Editing a minibinder against a DUF2344 protein

The target is a DUF2344 domain-containing protein from Thermotogota: MAEYILRFGRGGLLRFLSRQETSTAIERMLRRAKIPIAYSQGFHPHPKLSYAPAVPTGVASSALYLKITTTTKDDEIFDKLLEHSVFTLRILGVWEVPEGTDFQELVEKYSYCLYLPKGRFDPNRFSPEIIVKKVGKRNVKTFKAGEVYEGYEFSELNDYFMVKYFQPITKLVSYQELLKILSITDGVSEGSVYVYVFDAVHKGRYLSEILNDIGGKKNVRS

The starting design is an 89-residue minibinder: IELTEEELKKVAKIFQKLMKALGNIDLSEEEAKKIVSDFEELLEFLMEQAKKGKFPDKLIGPIIGIVINYKVNPEAGNPDKDIEELKKL

Predicted structure:
């Protein structure tokens, strides 16, 4: 048996897929590419997959990570998946990792970048002391904005502000709550908001960099 | 995202191809490298071309997403297929 961590990009119209629809699309791609996925035992065997915490719908991401378990070592996983990738859901990297690698501990935060049109948003409205809420099914959790939008910073472009922060996976509050904080109530300007998740983070390092150190990278074309 | 010079050249070539096919925009290698190396430059460039009517505004997001994916891994795709899909939007 072997274990691999896969990195996917999701964009375009597929960024609006639900978590389950995204998972289904990836699992179909794995079957079409004939990846030798191991299955669980029991009455209803399931493919041995472990997903990182969800990236919100509507957010373009190059940080959709999962761990797969295969029945045999397969050095062609990247090339096989690349052949079956579509322009909006695409394999970006494959790493062979030691068996029993604790994938759940590797994904601590997501790196966000937001592009906010001037005239609709003012990034100076942010304060780490602002209270934000996460509404659950039966409860409401509250956080300080500085805990959720960790390391908040911005820079100014000609027509946009670029806002960056790290989102801890233990404090998942939508980027839309940040947009509410930054909104200018007098909506005079037009323009689209662009929201991207570039990578996951572990102990202050990008997950892709960590995987390059501990795993055998398989994403080079041969 | 930091790129080696070789990676930057590959992404720049992909971007030149996208711009030629989608908006009939001719970019030098140097212009393409400057644009793709800085996301701020990329966004402003695409917005400007869309305002000139070179391609629909709705393509800006998808083009950015494709360029980001190639910056993550320049080998992760086929630009000709990406162009075909973008033209269907």
């Amino acid at each position: 048996m072997a274990e691999y961590i896969l990195r996917f990009g999701r964009g375009g119209l597929l960024r609006f897929l639900s978590r389950q629809e995204t998972s289904t699309a990836i699992e179909r791609m794995l079957r079409r590419a004939k990846i030798p996925i191991a299955y669980s035992q029991g009455f209803h065997p399931h493919p041995k997959l472990s997903y990182a915490p969800a990236v919100p719908t509507g957010v373009a991401s190059s940080a959709l990570y999962l761990k797969i378990t295969t029945t045999t070592k397969d050095d062609e996983i990247f090339d096989k998946l690349l052949e079956h990738s579509v322009f909006t859901l695409r394999i970006l990297g494959v790493w062979e990792v030691p068996e029993g690698t604790d994938f759940q501990e590797l994904v601590e935060k997501y790196s966000y970048c937001l592009y906010l049109p001037k005239g609709r948003f003012d990034p100076n409205r942010f304060s780490p002391e602002i209270i934000v809420k996460k509404v659950g099914k039966r409860n409401v959790k509250t956080f300080k904005a500085g805990e959720v939008y960790e390391g908040y910073e911005f820079s100014e472009l000609n027509d946009y502000f670029m806002v960056k922060y790290f989102q801890p996976i233990t404090k998942l509050v939508s980027y839309q709550e940040l947009l509410k904080i930054l909104s200018i109530t007098d909506g005079v300007s037009e323009g689209s908001v662009y929201v991207y998740v570039f990578d996951a983070v572990h102990k202050g390092r990008y997950l892709s960099e960590i995987l390059n150190d501990i795993g055998g990278k398989k994403n080079v074309r041969s | 995202i930091e790129l080696t010079e070789e990676e930057l050249k590959k992404v720049a070539k992909i971007f030149q191809k996208l711009m030629k096919a989608l908006g009939n925009i001719d970019l030098s290698e140097e212009e393409a490298k400057k644009i793709v190396s800085d996301f701020e430059e990329l966004l402003e460039f695409l917005m400007e071309q869309a305002k000139k009517g070179k391609f629909p505004d709705k393509l800006i997001g998808p083009i950015i997403g494709i360029v980001i994916n190639y910056k993550v891994n320049p080998e992760a795709g086929n630009p000709d297929k990406d162009i075909e899909e973008l033209k269907k939007l």

The site is made largely of strands and neighbouring loops. The binder's helix 3 lies against target Y115, Y160 and L157. Helix 4 runs past target Y194, Y196 and F198 toward L92, while the following loop and helix 5 sit around target R90 and F87. All structures and binding effects here come from computation rather than measurement.

Each candidate edits the binder and is compared with the current lead, which at first is the starting design.

Candidate 1. Problem: With F39→Y, L43→Q and E75→K, is binding tightened or loosened? Solution: Greatly loosened, by the look of the prediction. In the current lead, helix 3's F39 and L43 nestle among target tyrosines, including Y115, and loop residue E75 touches target R221. The candidate cannot be placed reliably. Added polarity among the rings or a positive charge beside arginine could be responsible, but the edits are not separated.

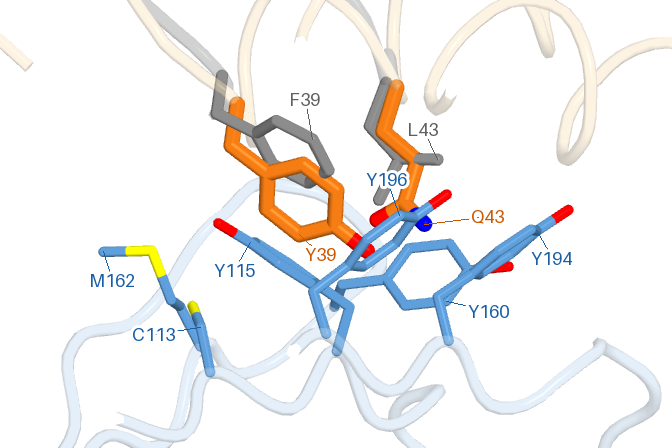
L43→Q and F39→Y are overlaid on the earlier pose, with old side chains gray, new ones orange and target residues, including Y115, Y160 and Y196, blue. Throughout, dashed lines are the polar contacts of just the one model drawn; some don't hold up in repeat predictions, and the text doesn't count them.

Candidate 2. Problem: Is the D82→N variant predicted to bind less well than the current lead? Solution: Yes, much weaker binding is predicted. Binder D82, in helix 5, forms a salt bridge with target R90. Asparagine is nearly the same size but neutral, and no dependable pose emerges with it, suggesting that the charge matters.

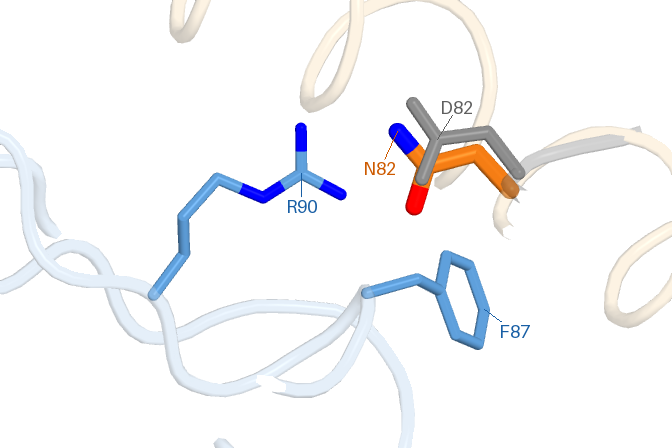
D82→N is laid onto the earlier pose beside target F87 and R90.

Candidate 3. Problem: Does D82→V cost us anything in binding? Solution: Yes, a great deal of predicted binding is lost, and the binder's placement becomes uncertain. Valine is branched and nonpolar, so it cannot replace aspartate's pairing with target R90.

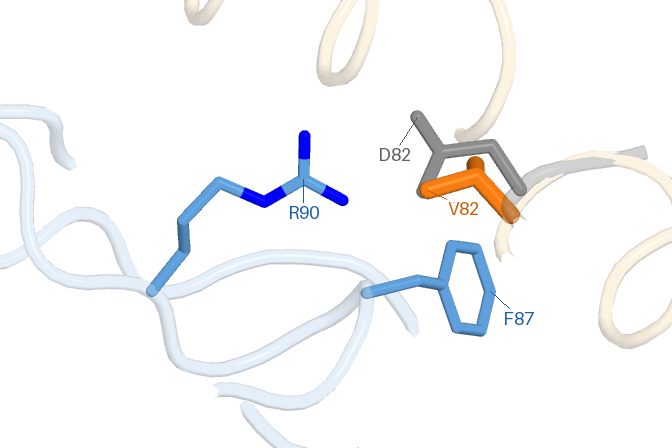
D82→V is overlaid on the earlier pose near target F87 and R90.

Candidate 4. Problem: With E85→A, is binding tightened or loosened? Solution: Seemingly neither, as modelled. Alanine at this helix 5 position still meets target F87, so glutamate's charge looks dispensable. Binder L43 loses touch with target Y115, and binder I64 with target Y196, at no evident cost. The edit is not carried forward.

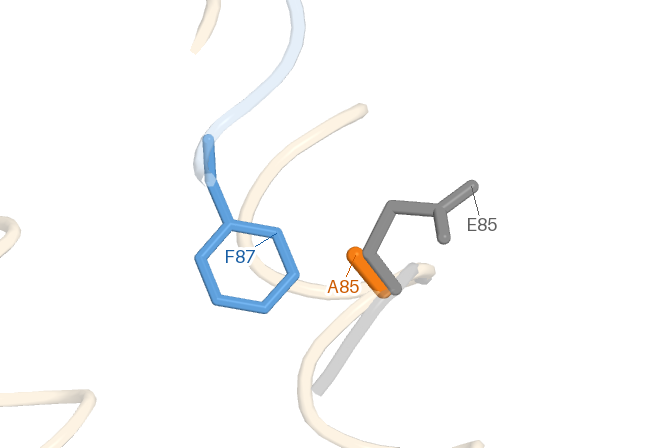
E85→A is shown beside target F87.

Candidate 5. Problem: Is weaker binding expected with I1→L, E75→W and A76→V? Solution: Yes, weaker binding is predicted. All are loop edits. Binder position 1 only grazes the target either way, and W75 merely brushes target R221, where E75 rests more fully. Binder V76 meets target F78 and R90 but lacks alanine's backbone hydrogen bond to R90 and its contact with target L92. The pose shifts, and helix 3 gives up contacts at target L157, N158 and Y194. Extra loop bulk may be displacing the binder.

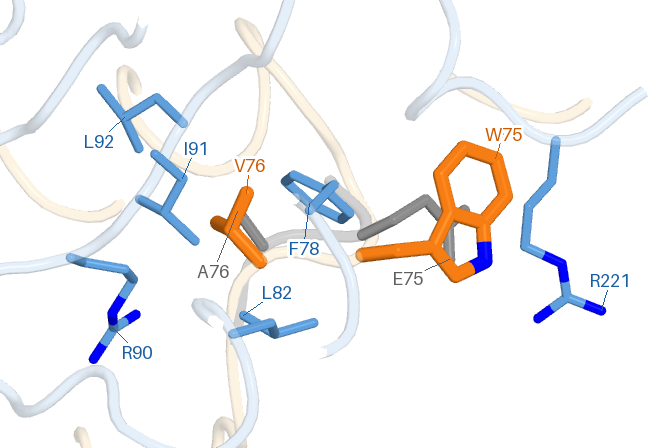
E75→W and A76→V appear with target F78, R90, L92 and R221.

Candidate 6. Problem: Do L43→F, I64→V and D82→F cost us any binding? Solution: Yes, the predicted loss is large, with no trustworthy pose. The edits enlarge a helix 3 residue lying among target tyrosines, shorten a helix 4 residue touching target Y196, and remove the partner of target R90. Given candidates 2 and 3, losing that charge could be enough.

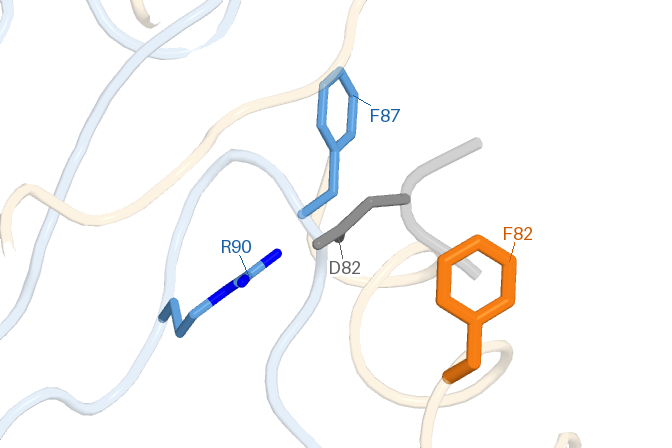
D82→F is superimposed on the earlier pose with target F87 and R90.

Candidate 7. Problem: With E40→D, L42→F and D82→L, is binding tightened or loosened? Solution: Sharply loosened, according to the prediction. In helix 3, E40 hydrogen-bonds to target S155, which a shorter aspartate might not reach, while L42 has no lasting target contact. The salt bridge to target R90 is also removed. Without a settled pose or separate tests of the helix 3 edits, their share is unclear.

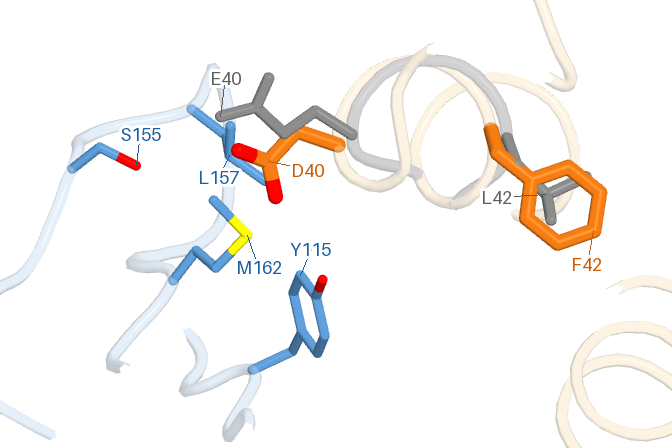
E40→D and L42→F are overlaid on the earlier pose near target Y115, S155, L157 and M162.

Candidate 8. Problem: Is the N73→E variant expected to bind less well? Solution: No, comparable binding is expected. The binder's loop residue N73 hydrogen-bonds to the backbone of target L92. Glutamate instead leans on target F78 and L92, forms a salt bridge with target K217 and hydrogen-bonds to target N219. The exchange appears even, and the current lead stays.

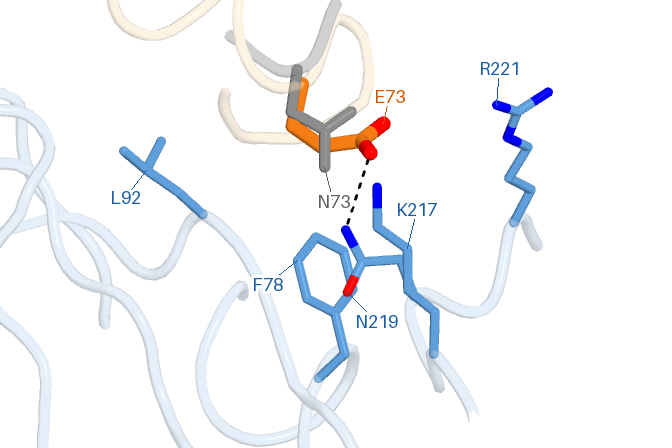
N73→E is shown among target F78, L92, K217 and N219.

Candidate 9. Problem: Does D82→L alone cost us anything? Solution: Yes, computed binding falls steeply, and no clear pose remains. Leucine resembles aspartate in outline but offers target R90 no charge. This edit alone could account for candidate 7.

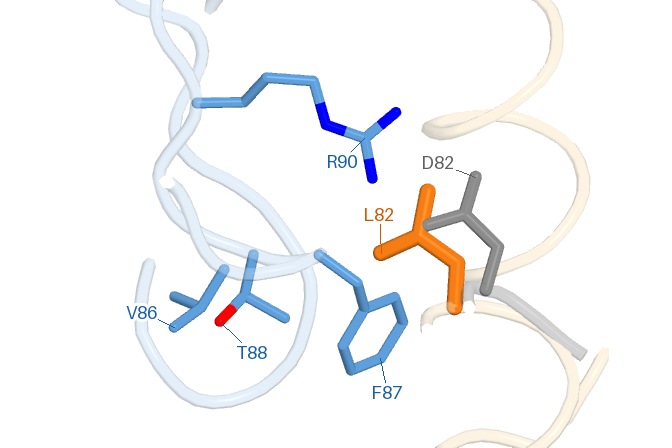
D82→L is laid onto the earlier pose by target V86, F87, T88 and R90.

Candidate 10. Problem: With D82→Y, is binding tightened or loosened? Solution: Much loosened, as modelled. An aromatic ring can in principle stack against arginine, but this candidate finds no convincing placement. Tyrosine seems no substitute for the salt bridge to target R90.

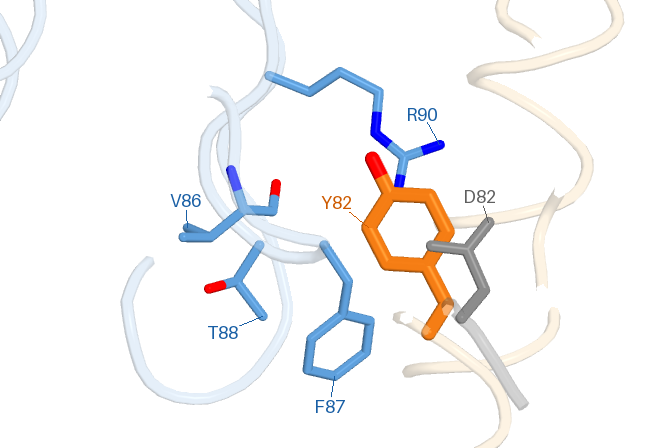
D82→Y is overlaid on the earlier pose by target V86, F87, T88 and R90.

Candidate 11. Problem: Would the E44→F variant be expected to bind less well than the current lead? Solution: Yes, far weaker binding is predicted. Binder E44, in helix 3, lies along target L157 and hydrogen-bonds to the backbone of target N158. Phenylalanine cannot make that bond and may be too bulky for this loop, either of which could explain the uncertain pose.

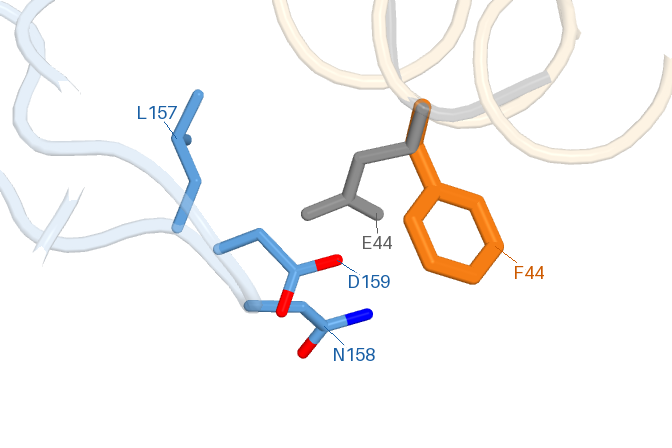
E44→F is placed on the earlier pose beside target L157, N158 and D159.

Candidate 12. Problem: Do E40→Y, I64→V and V72→Y cost us any binding? Solution: Yes, much of the predicted binding goes, along with any reliable pose. Large rings replace binder E40, at target S155, and helix 4's V72, against target R7 and L92, while binder I64 shrinks beside target Y196. Crowding is plausible, though no single edit can be blamed.

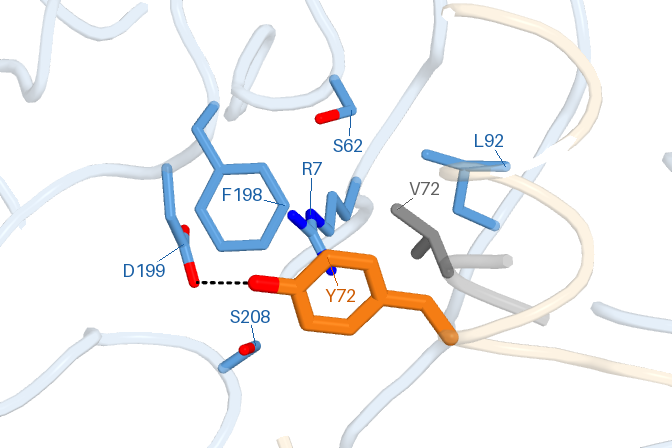
V72→Y is shown with target R7, S62, L92 and F198.

Candidate 13. Problem: With I66→A, is binding tightened or loosened? Solution: Seemingly neither, in the prediction. Binder I66, in helix 4, rests against target F87, which alanine hardly reaches. That contact apparently contributes little on its own. The edit is not kept.

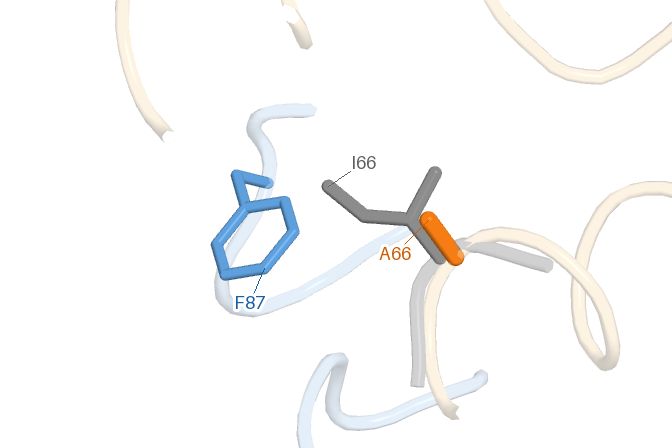
I66→A is shown next to target F87.

Candidate 14. Problem: Is weaker binding predicted with E40→W, Y70→D and V72→Q? Solution: Yes, far weaker binding is expected. In the current lead, E40 hydrogen-bonds to target S155, helix 4's Y70 hydrogen-bonds to target R90, and V72 offers a small nonpolar surface to target R7 and L92. Each changes markedly in size or polarity, and the pose is too doubtful to show which matters.

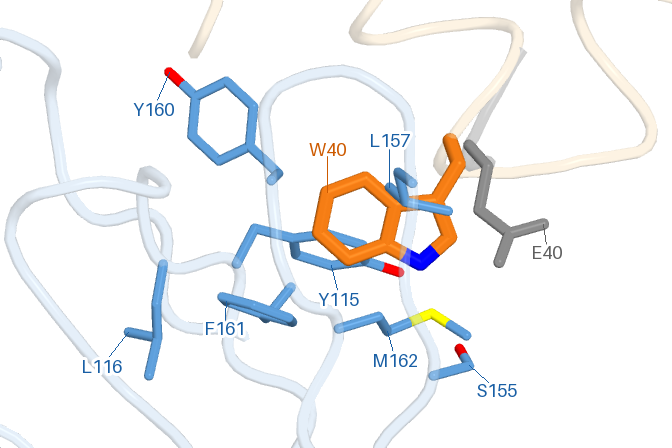
E40→W is overlaid on the earlier pose among target Y115, S155, L157 and M162.

Candidate 15. Problem: Does I68→N cost us anything in binding? Solution: No, it gains predicted binding. Binder I68, in helix 4, touches target Y196 and F198, and asparagine keeps only the Y196 contact. Binder E44 also loses its hydrogen bond to target N158, and binder I64 its contact with target Y196. These contacts do not explain the gain. This candidate becomes the current lead.

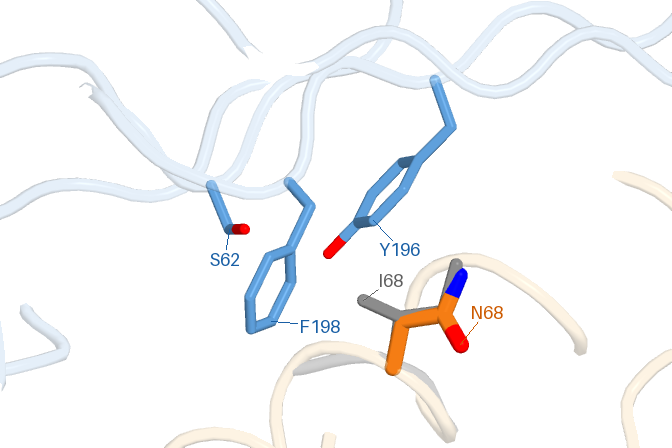
I68→N appears with target S62, Y196 and F198.

Candidate 16. Problem: With F39→M, D57→K and G65→W, is binding tightened or loosened? Solution: Greatly loosened, by the look of the model. Binder F39 touches target Y115, while helix 4's D57 and G65 make no consistent target contact. The edits remove a ring, reverse a charge and add considerable bulk, but without a credible pose the cause stays open. The current lead is unchanged.

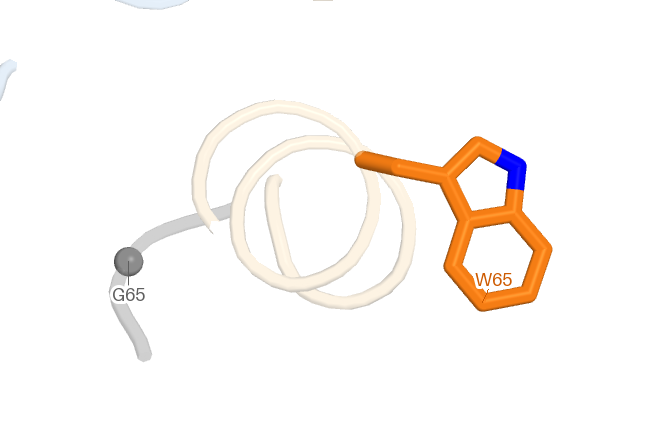
G65→W is laid onto the earlier pose, with no target residue near enough to draw.

Candidate 17. Problem: Would weaker binding be expected with F39→N, E40→V and V72→Q? Solution: Yes, much weaker binding is predicted, and the placement is unresolved. Polar amides replace binder F39, at target Y115, and binder V72, at target R7 and L92. Valine also shortens the side chain facing target L157. Lost nonpolar contact is a reasonable guess for the group.

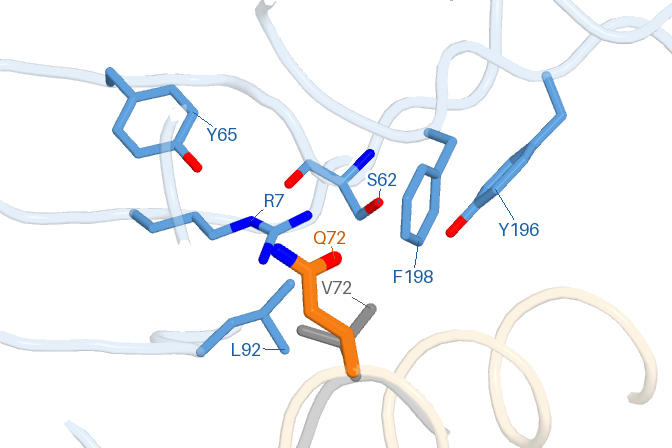
V72→Q is overlaid on the earlier pose near target R7, S62, L92 and F198.

Candidate 18. Problem: Do F39→M, G65→W and N68→I cost us any binding? Solution: No, they bring a large predicted gain. Where glycine has no side chain, binder W65 fits against target G9, R10, G11, A60, F87, T88, R90 and Y196, and hydrogen-bonds to the backbone of target S61. Binder M39 trades phenylalanine's packing against target Y115 for a backbone hydrogen bond to it, and reaches target F198. The restored I68 meets target Y196 and F198 again. Elsewhere, binder E44 and G61 regain hydrogen bonds to target N158 and Y196, respectively, and binder K51 forms a salt bridge with target D159, though binder I1 leaves target F198. Tryptophan's broad ring and NH group seem well suited to this spot, but the credit belongs to the edits together, and all are kept.

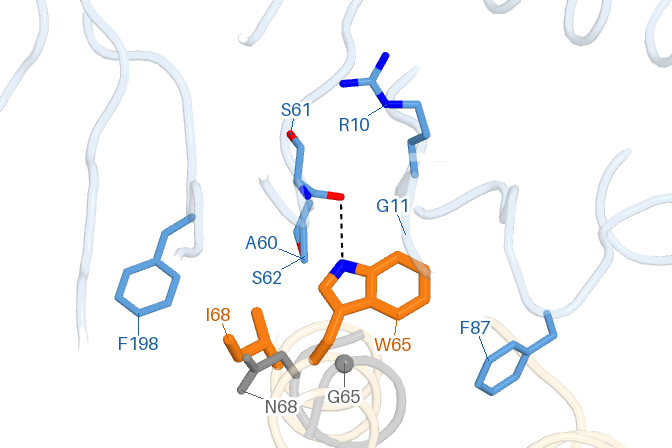
G65→W and N68→I are shown with target R10, G11, A60, S61, F87 and F198.

Candidate 18 is the best design overall: IELTEEELKKVAKIFQKLMKALGNIDLSEEEAKKIVSDMEELLEFLMEQAKKGKFPDKLIGPIIWIVINYKVNPEAGNPDKDIEELKKL

It has a confidently modelled interface and is predicted to bind far better than the starting design. Because position 68 returns to isoleucine, it differs from the start only by F39→M and G65→W.

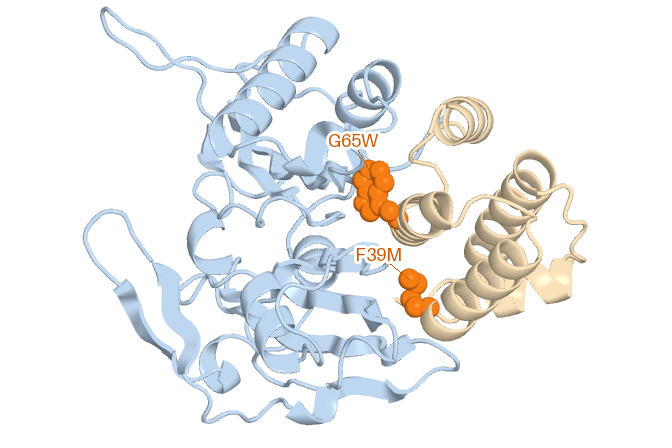
The whole final complex shows the target in pale blue, the binder in pale orange and the side chains that differ from the start as orange spheres.

So what does this target want from a binder? In helix 4, the predictions favor tryptophan at 65, reaching the target loops around G11, S61 and F87, together with I68 and helix 3's M39. Context matters: the same M39 and W65 fare very poorly alongside K57 and N68, and the candidates do not tell us which of those is responsible. Yet N68 is favored over isoleucine in the starting background, so an edit's value may not transfer between designs.

The clearest single preference is for aspartate at binder position 82, opposite target R90. Every neutral replacement tried, whether polar, aliphatic or aromatic, comes with a large predicted loss. The predictions also favor glutamate over phenylalanine at binder position 44, by the target's N158 backbone. More tentatively, since the evidence comes from combined edits, they favor keeping binder E40 for its hydrogen bond, L43 and I64 for nonpolar contact with the target tyrosines, and compact side chains at 72 and 76.

Binder positions 66, 73 and 85 each tolerate the one replacement tried. What the predictions suggest avoiding is a lost charge at 82, a bulky ring at 44, and combinations that put large or polar side chains where the binder's nonpolar face meets the target.